An Antibody Fv on a Helical Site of a Plant Protein Domain

A histidine is the most distinctive residue of this site. It sits on a target helix beside a small alanine, and three heavy-chain side chains of the starting antibody pack against it. Nearby are two lysines, a tryptophan, a tyrosine and a few small or aliphatic residues, so the surface mixes positive charge, aromatic rings and shallow greasy patches. The target is an At2g29880-like C-terminal domain-containing protein from Brassiceae, and the sequence shown may be only one domain of it. The binder is an antibody Fv with a heavy chain (HC) and a light chain (LC). No laboratory measurements are used here: the structures and the effects on binding are all computational predictions.

Target sequence: MIGVSTNFMNLMQQREERHQKEAEEREAEKRKNNVWDAIKEIPDLEQDICYDAVTEIHALKMKDVFLRMTVEERLGWIRRNV
Starting design, HC then LC: VH: EVQLVQSGPELKKPGASVKVSCKASGYTDTDTPVNWVRQAPGQGLEWMGWILTDVAYPTYADDFKGRFVFSLDTSVSTAYLQISSLKAEDTAVYYCERSEEKSNWGQGTLVTVSS VL: DIQVTQSPSSLSASVGDRVTITCITSTDVGLWINWYQQKPGKVPKLLISGASTLQPGVPSRFSGSGSGTDFTLTISSLQPEDVATYYCLQDDELPYTFGQGTKVEIK

Co-folded model of the target and the binder:
């Protein structure tokens, strides 16, 4: 950063922080999808397992992590933890 | 910000039923559970259970399995606690609570059960 | 069920005193302890989540610490408006469980 002024570095940092915040907000909007719908995307789960899964995901505070999983990863998690 | 407004105080006789309402206003479109908490006069807080809002699926603590029923009416953004076959020991303040970005408590509903 | 035990059950202290309330759980709950304040005649208010995270609008004289089974709420300099009953709650496992409460009074 030779020859770069302090004011320029501050503006660059502020711009990056804004972009990071906007990315976080978009991720938060995607996380507003509900856990029940994500479970129902998994084929052939028994209904009682679906209710146990949605309950455990909320109790363990796993909503955001679970919603980021693929359908295959979600099935694996349910099999290990529900 | 979510505000929770509960129904007014109830005076009941043993054996009767009561239905406490908890209406959400403001932003409420998440699947965050509605918790129910009991506080008997002069006593501490007791977690009764919750109801998951997107599936209307309840979980009860052991002492509240039976006569206590949680339900939802999503058309009016309202959760309900129904207590049947009321006993004197059900006399308490009943709170609803939701934690979205912050913890929001209803103002409490006093249910008094006396002969 | 996870048992949650607070101590002391009650205390009296002078304005300006450092007050410490402890919360011990029967099993390891990680950081999953919340602290609530209930002033006389009022609804509970969340002060601290996740053992140590101070909620917005809560005075900085309140702090929380601990992990596993041993947790502490500290009021660095007790004020008259801090007269309340304080509760910890474990929200690691269902059913969630409150401590029995600690009543704080001014001498």
């Amino acid at each position: 950063m030779i020859g770069v002024s302090t004011n320029f570095m501050n503006l660059m940092q502020q711009r990056e922080e804004r972009h990071q915040k906007e990315a976080e907000e978009r991720e938060a909007e995607k996380r507003k999808n509900n856990v029940w719908d994500a479970i129902k995307e998994i084929p052939d789960l028994e209904q009682d397992i679906c209710y146990d899964a949605v309950t455990e995901i909320h109790a363990l505070k796993m909503k955001d992590v679970f919603l980021r999983m693929t359908v295959e990863e979600r099935l694996g998690w349910i099999r290990r933890n529900v | 910000e979510v505000q929770l407004v509960q129904s007014g105080p109830e005076l009941k006789k043993p054996g009767a039923s009561v239905k406490v309402s908890c209406k959400a206003s403001g932003y409420t479109d998440t699947d965050t559970p509605v918790n129910w908490v009991r506080q008997a006069p002069g006593q501490g807080l007791e977690w009764m259970g919750w109801i998951l809002t997107d599936v209307a699926y309840p979980t009860y603590a052991d002492d509240f399995k039976g006569r206590f029923v949680f339900s939802l009416d999503t058309s009016v953004s309202t959760a309900y606690l129904q207590i049947s076959s009321l006993k004197a020991e059900d006399t308490a303040v009943y709170y609803c609570e939701r934690s979205e970005e912050k913890s929001n408590w209803g103002q409490g509903t006093l249910v008094t059960v006396s002969s | 069920d996870i048992q949650v035990t607070q101590s002391p059950s009650s205390l009296s202290a002078s304005v300006g005193d450092r007050v410490t309330i402890t919360c011990i759980t029967s099993t390891d709950v990680g950081l999953w302890i919340n602290w609530y304040q209930q002033k006389p005649g009022k609804v509970p208010k969340l002060l601290i989540s996740g053992a140590s995270t101070l909620q917005p609008g809560v005075p900085s004289r309140f702090s929380g610490s601990g992990s596993g089974t041993d947790f502490t709420l500290t009021i660095s300099s007790l004020q008259p408006e801090d007269v309340a009953t304080y509760y910890c709650l474990q929200d690691d496992e269902l059913p969630y469980t409150f401590g029995q409460g600690t009543k704080v009074e001014i001498k």

Numbering runs sequentially along each chain. The histidine is target His58. HC Asp31, Trp50 and Leu52 pack on it, and Asp31 also forms a salt bridge with target Lys63. HC Val55 packs on target Trp36, and HC Tyr57 on target Tyr51. From the light chain, Trp32 packs on target Lys61, the backbone of Asp91 hydrogen-bonds to that same lysine, Leu94 packs on target Ala59, and Tyr96 hydrogen-bonds to the backbone of Ala59. Each mutant below is compared with the incumbent, the best design so far.

The first mutant carries two edits in CDR-H2, HC Tyr57 to Ser and HC Thr59 to Ser. Tyr57 packs on target Tyr51, while Thr59 only brushes target Thr55. The pair is computed to be strongly unfavorable, and the starting design stays the incumbent. The model finds no settled placement for the mutant, so its new contacts cannot be read. Losing the aromatic ring opposite Tyr51 is a likely contributor, though the two edits are not separated.

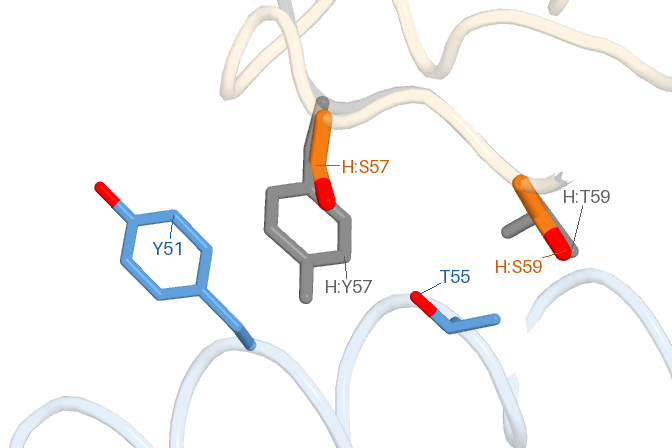
HC Tyr57 to Ser and Thr59 to Ser, near target Tyr51 and Thr55, laid onto the earlier design's pose, with old side chains gray, new ones orange and target residues blue. Throughout, dashed lines are the polar contacts of just the one model drawn; the description keeps to bonds found in a majority of the models.

The next mutant pairs HC Leu52 to Trp with LC Leu94 to Tyr. Leu52 packs on target Val54 and His58; Leu94 packs on target Ala59. Together the edits are computed to be strongly unfavorable, and the incumbent is unchanged. Again no reliable pose emerges. Both edits put a larger aromatic side chain where a leucine fits, so crowding is a reasonable guess, but blame cannot be assigned to either one.

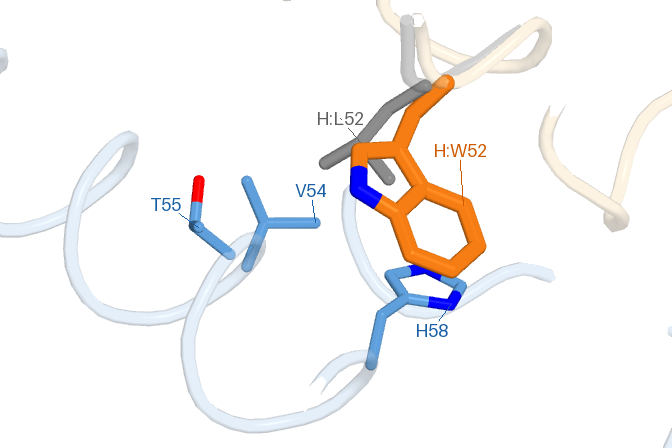
HC Leu52 to Trp, near target Val54, Thr55 and His58, laid onto the earlier design's pose.

A single edit follows: HC Asp54 to Gly, in CDR-H2. Asp54 makes only light contact with target Asn34, Val35 and Trp36. Even so, the edit is computed to be strongly unfavorable, and the incumbent holds. The mutant's position is too uncertain to show what replaces those contacts. Glycine has no side chain to offer the target and makes a loop more flexible, either of which may matter.

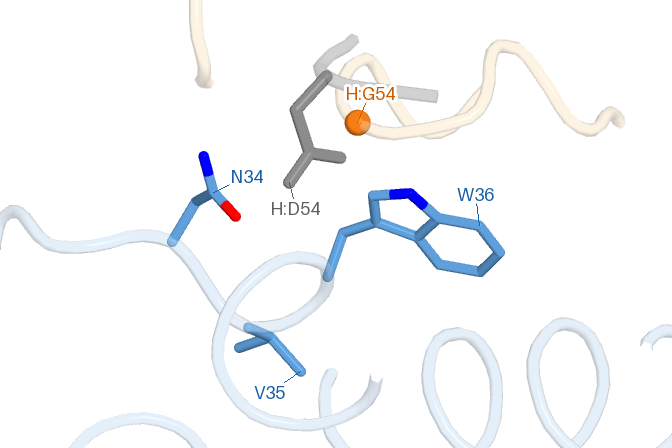
HC Asp54 to Gly, near target Asn34, Val35 and Trp36, laid onto the earlier design's pose.

Now HC Tyr27 becomes His and HC Leu52 becomes Pro. Tyr27, in CDR-H1, has no lasting contact with the target; Leu52 packs on target Val54 and His58. This mutant is computed to be unfavorable, and the incumbent remains. No dependable placement is predicted. Proline is smaller than leucine and restricts the backbone, which could weaken the packing, but the histidine edit came along with it.

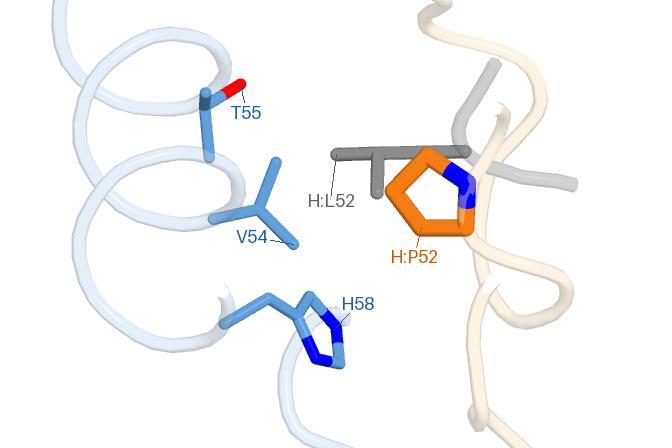
HC Leu52 to Pro, near target Val54, Thr55 and His58.

Two CDR-H2 edits come next, HC Asp54 to His and HC Tyr57 to Trp. Asp54 lightly touches target Asn34, Val35 and Trp36, and Tyr57 packs on target Tyr51. The combination is computed to be strongly unfavorable, so neither edit is kept. The model does not commit to a pose. Tryptophan keeps an aromatic ring but is bulkier than tyrosine, so a poor fit is possible; the contacts cannot say which edit does the harm.

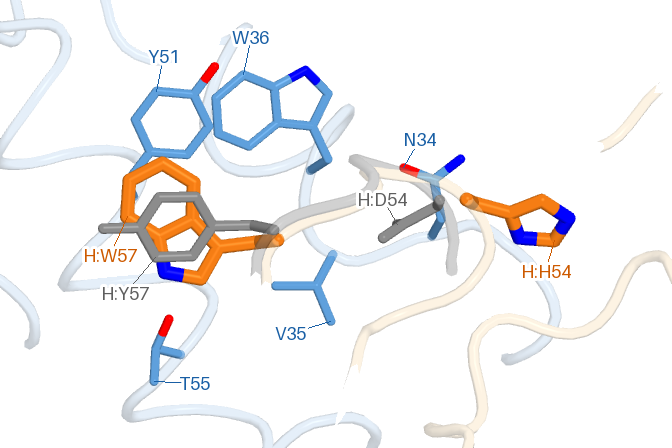
HC Asp54 to His and Tyr57 to Trp, near target Asn34, Val35, Trp36, Tyr51 and Thr55, laid onto the earlier design's pose.

The following mutant combines HC Pro33 to Ala with LC Asp92 to Ile. Pro33 has no steady contact with the target, whereas Asp92 grazes target Ala59, Leu60 and Lys61. The pair is computed to be favorable, and both edits carry forward in a new incumbent. Ile92 still only grazes Ala59 and Leu60, and Ala33 stays clear of the target. The gains appear elsewhere: HC Asp31 hydrogen-bonds to target His58 and, through its backbone, to Lys63, and HC Val55 now packs on target Tyr51. A nonpolar side chain plausibly suits Ala59 and Leu60 better than a charged one, but the pair shares the credit.

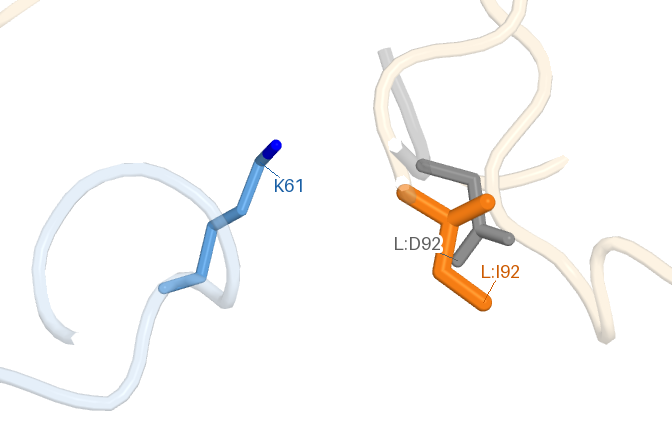
LC Asp92 to Ile, near target Lys61.

Next, HC Ser99 becomes Gly and LC Trp32 becomes Tyr. Ser99, in CDR-H3, makes no steady target contact; Trp32 packs on target Lys61. The mutant is computed to be unfavorable, and the incumbent stays. Tyr32 makes only glancing contact with target Leu60 and Lys61, and Gly99 makes none that lasts. The thinner contact with Lys61 may explain part of the loss, but a more flexible CDR-H3 could also contribute.

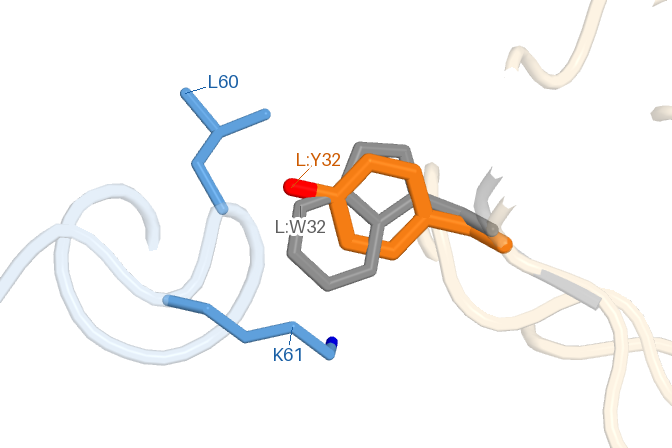
LC Trp32 to Tyr, near target Leu60 and Lys61.

Two leucines arrive together, at HC Asp29 and HC Tyr57. In the incumbent, Asp29 forms a salt bridge with target Lys63, and Tyr57 packs on target Tyr51. The result is computed to be strongly unfavorable, and both edits are dropped. Leu57 still packs on Tyr51, but Leu29 has no steady contact, the whole pose shifts, and HC Asp31 loses its hydrogen bond to target His58. Losing a negative charge that pairs with Lys63 is a likely part of the cost.

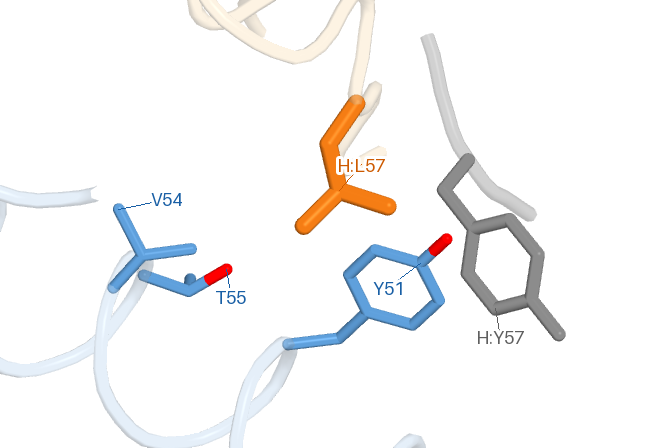
HC Tyr57 to Leu, near target Tyr51, Val54 and Thr55.

HC Thr32 to Asp is tried alone. Thr32, in CDR-H1, just touches target His58. The edit is computed to be neutral, neither favorable nor unfavorable, and the incumbent is kept. Asp32 has no steady contact of its own. Elsewhere HC Glu100 gains a salt bridge with target Lys63, while HC Leu52 loses its packing on target Thr55; these changes may roughly cancel.

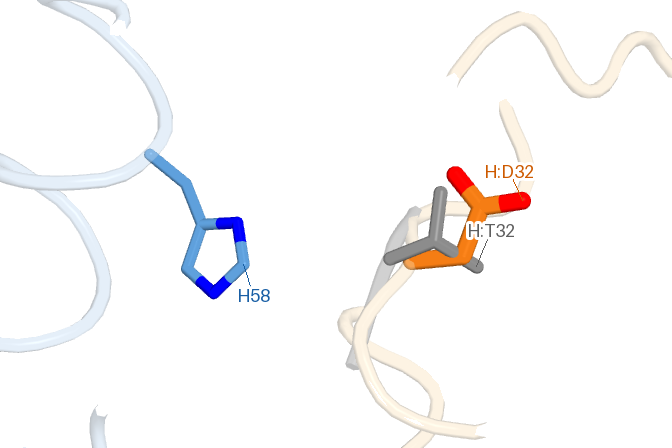
HC Thr32 to Asp, near target His58.

Another pair joins HC Asp31 to Ser with LC Leu94 to Tyr. Asp31 is densely engaged: it packs on target Asn34 and Lys63, forms a salt bridge with Lys63, hydrogen-bonds to His58 and to the backbone of Val35, and uses its own backbone to hydrogen-bond to Lys63. Leu94 packs on target Ala59. The mutant is computed to be strongly unfavorable, and the incumbent stands. Its contacts cannot be trusted. Serine is uncharged and cannot replace the salt bridge, a probable loss, though the tyrosine may add to it.

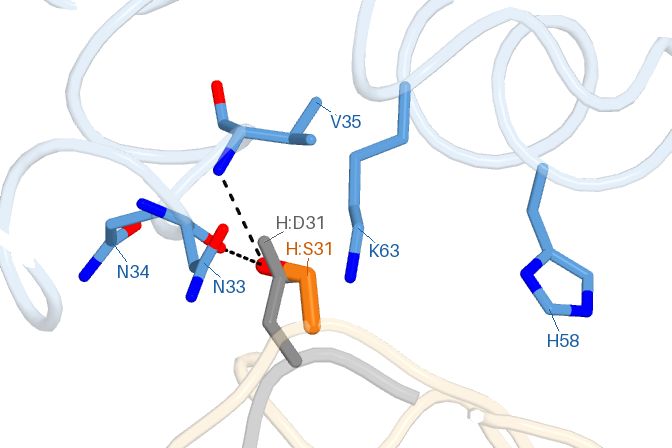
HC Asp31 to Ser, near target Asn33, Asn34, Val35, His58 and Lys63.

LC Trp32 to Tyr returns, this time with LC Glu93 to Tyr. Trp32 packs on target Lys61, and Glu93 has no steady target contact. This pair is computed to be favorable, and both tyrosines enter the new incumbent. Tyr32 now packs on Lys61, Tyr93 packs on target Leu60, LC Ile92 also packs on Leu60, and LC Tyr96 packs on target Ala59. One contact goes: the hydrogen bond from HC Asp31 to the backbone of target Val35. Replacing a charged side chain with an aromatic one beside Leu60 plausibly helps, but neither edit is isolated.

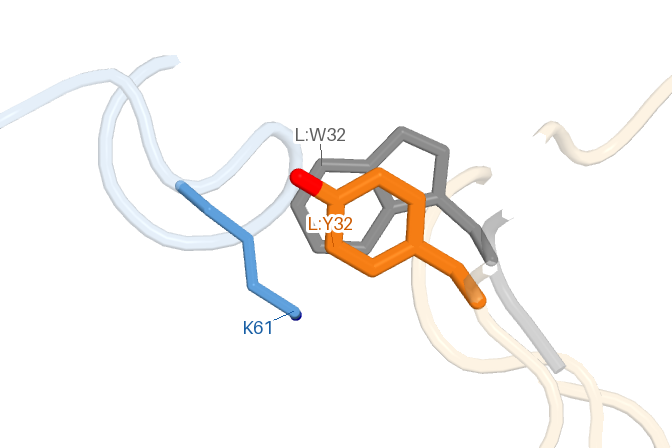
LC Trp32 to Tyr, near target Lys61.

HC Tyr57 to Ser is now paired with LC Tyr32 to Phe. Tyr57 packs on target Tyr51, and Tyr32 on target Lys61. The mutant is computed to be strongly unfavorable, leaving the incumbent in place. No firm pose supports a contact-by-contact account. Serine again removes the ring facing Tyr51, which may weigh heavily; what the loss of tyrosine's hydroxyl at LC 32 does is not resolved.

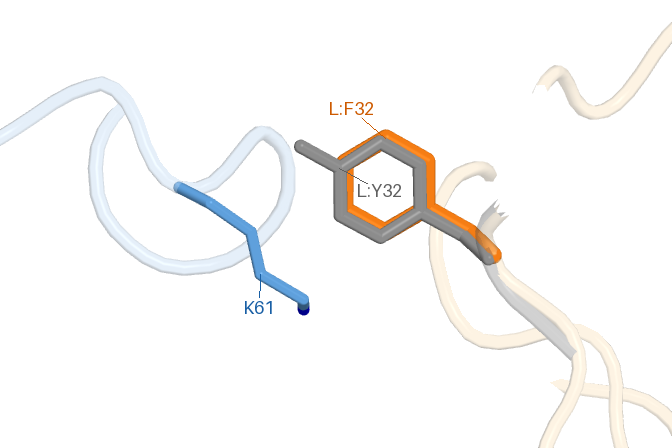
LC Tyr32 to Phe, near target Lys61, laid onto the earlier design's pose.

HC Leu52 to Met comes with LC Asp91 to Trp. Leu52 packs on target Val54 and His58, while the backbone of Asp91 hydrogen-bonds to target Lys61. Together they are computed to be strongly unfavorable, and neither is adopted. The predicted placement is unreliable. Tryptophan is far larger than aspartate and could disturb the loop that presents this backbone bond, but methionine's share is unknown.

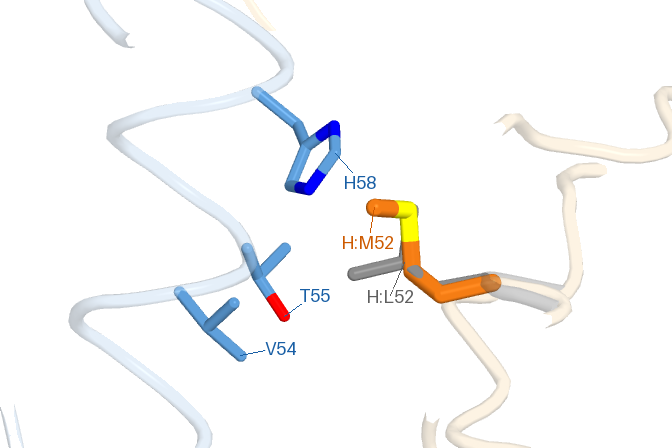
HC Leu52 to Met, near target Val54, Thr55 and His58, laid onto the earlier design's pose.

HC Asp54 to Leu is a single edit at a position already seen. In the current incumbent, Asp54 only skims target His58. The edit is computed to be favorable, and Leu54 is carried forward in the new incumbent. It packs on target Asn34, HC Asp31 also packs there, and Asp31 regains its hydrogen bond to the backbone of target Val35. Leucine offers a larger, nonpolar contact surface than aspartate, a likely source of the gain.

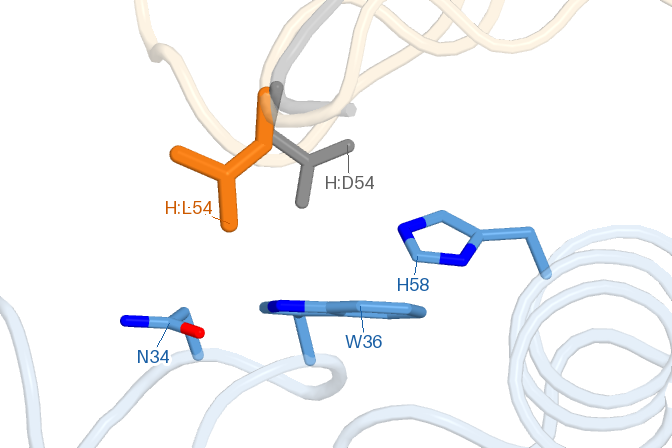
HC Asp54 to Leu, near target Asn34, Trp36 and His58.

Finally, HC Tyr57 to Lys is tested by itself. Tyr57 packs on target Tyr51. The edit is computed to be unfavorable, and the incumbent remains. Lys57 still packs on Tyr51, so contact alone does not account for the result; the loss of an aromatic partner for that tyrosine is a plausible reason.

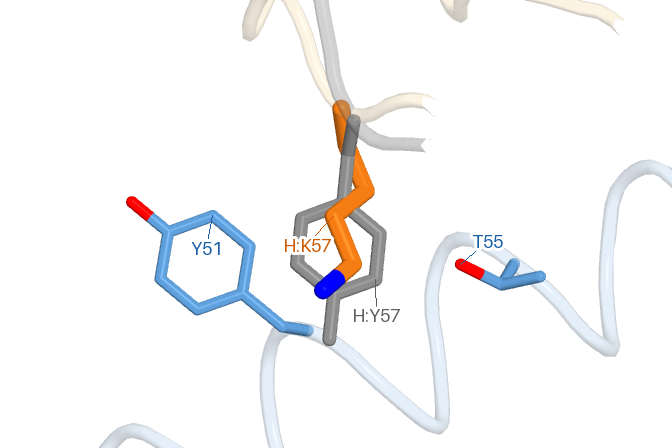
HC Tyr57 to Lys, near target Tyr51 and Thr55.

The overall best is therefore the incumbent with HC Ala33 and Leu54, and LC Tyr32, Ile92 and Tyr93. It is computed to be strongly favorable relative to the starting design, with a confidently predicted interface.

Final design, HC then LC: VH: EVQLVQSGPELKKPGASVKVSCKASGYTDTDTAVNWVRQAPGQGLEWMGWILTLVAYPTYADDFKGRFVFSLDTSVSTAYLQISSLKAEDTAVYYCERSEEKSNWGQGTLVTVSS VL: DIQVTQSPSSLSASVGDRVTITCITSTDVGLYINWYQQKPGKVPKLLISGASTLQPGVPSRFSGSGSGTDFTLTISSLQPEDVATYYCLQDIYLPYTFGQGTKVEIK

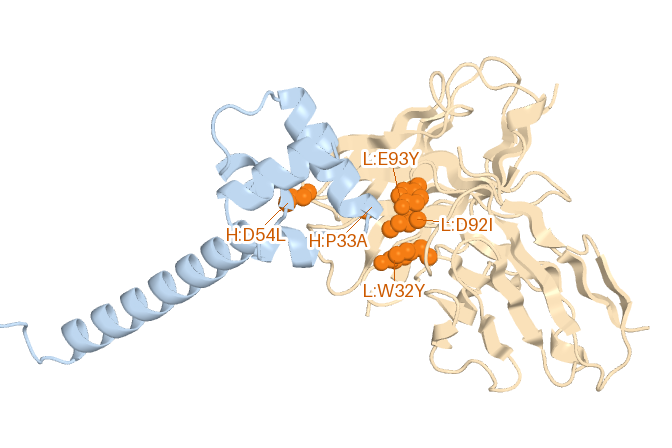
The whole final complex, with the target pale blue, the binder pale orange, and the side chains that differ from the start as orange spheres.

What does this target want from a binder? The predictions favor an acidic residue at HC 31, where Asp31 engages Asn34, Val35, His58 and Lys63; serine there fared badly, though only alongside another edit. At HC 57 they favor tyrosine against Tyr51. Lysine alone is unfavorable, and serine, leucine and tryptophan all sit in losing pairs. At HC 52, leucine suits Val54 and His58, and no mutant with tryptophan, proline or methionine there improved, although each had a companion edit. At HC 54, leucine is favored over aspartate, and glycine is best avoided.

On the light chain, the predictions favor nonpolar or aromatic side chains near Leu60, as with Ile92 and Tyr93, and tyrosine at LC 32 against Lys61 in that setting, with credit shared within each pair. Leucine at LC 94 suits small Ala59; tyrosine there appears only in losing pairs. The backbone bond from LC Asp91 to Lys61 is worth protecting from bulky substitutions nearby. HC Trp50, HC Val55 and LC Tyr96 also contribute contacts, but none was varied, so their preferences remain untested.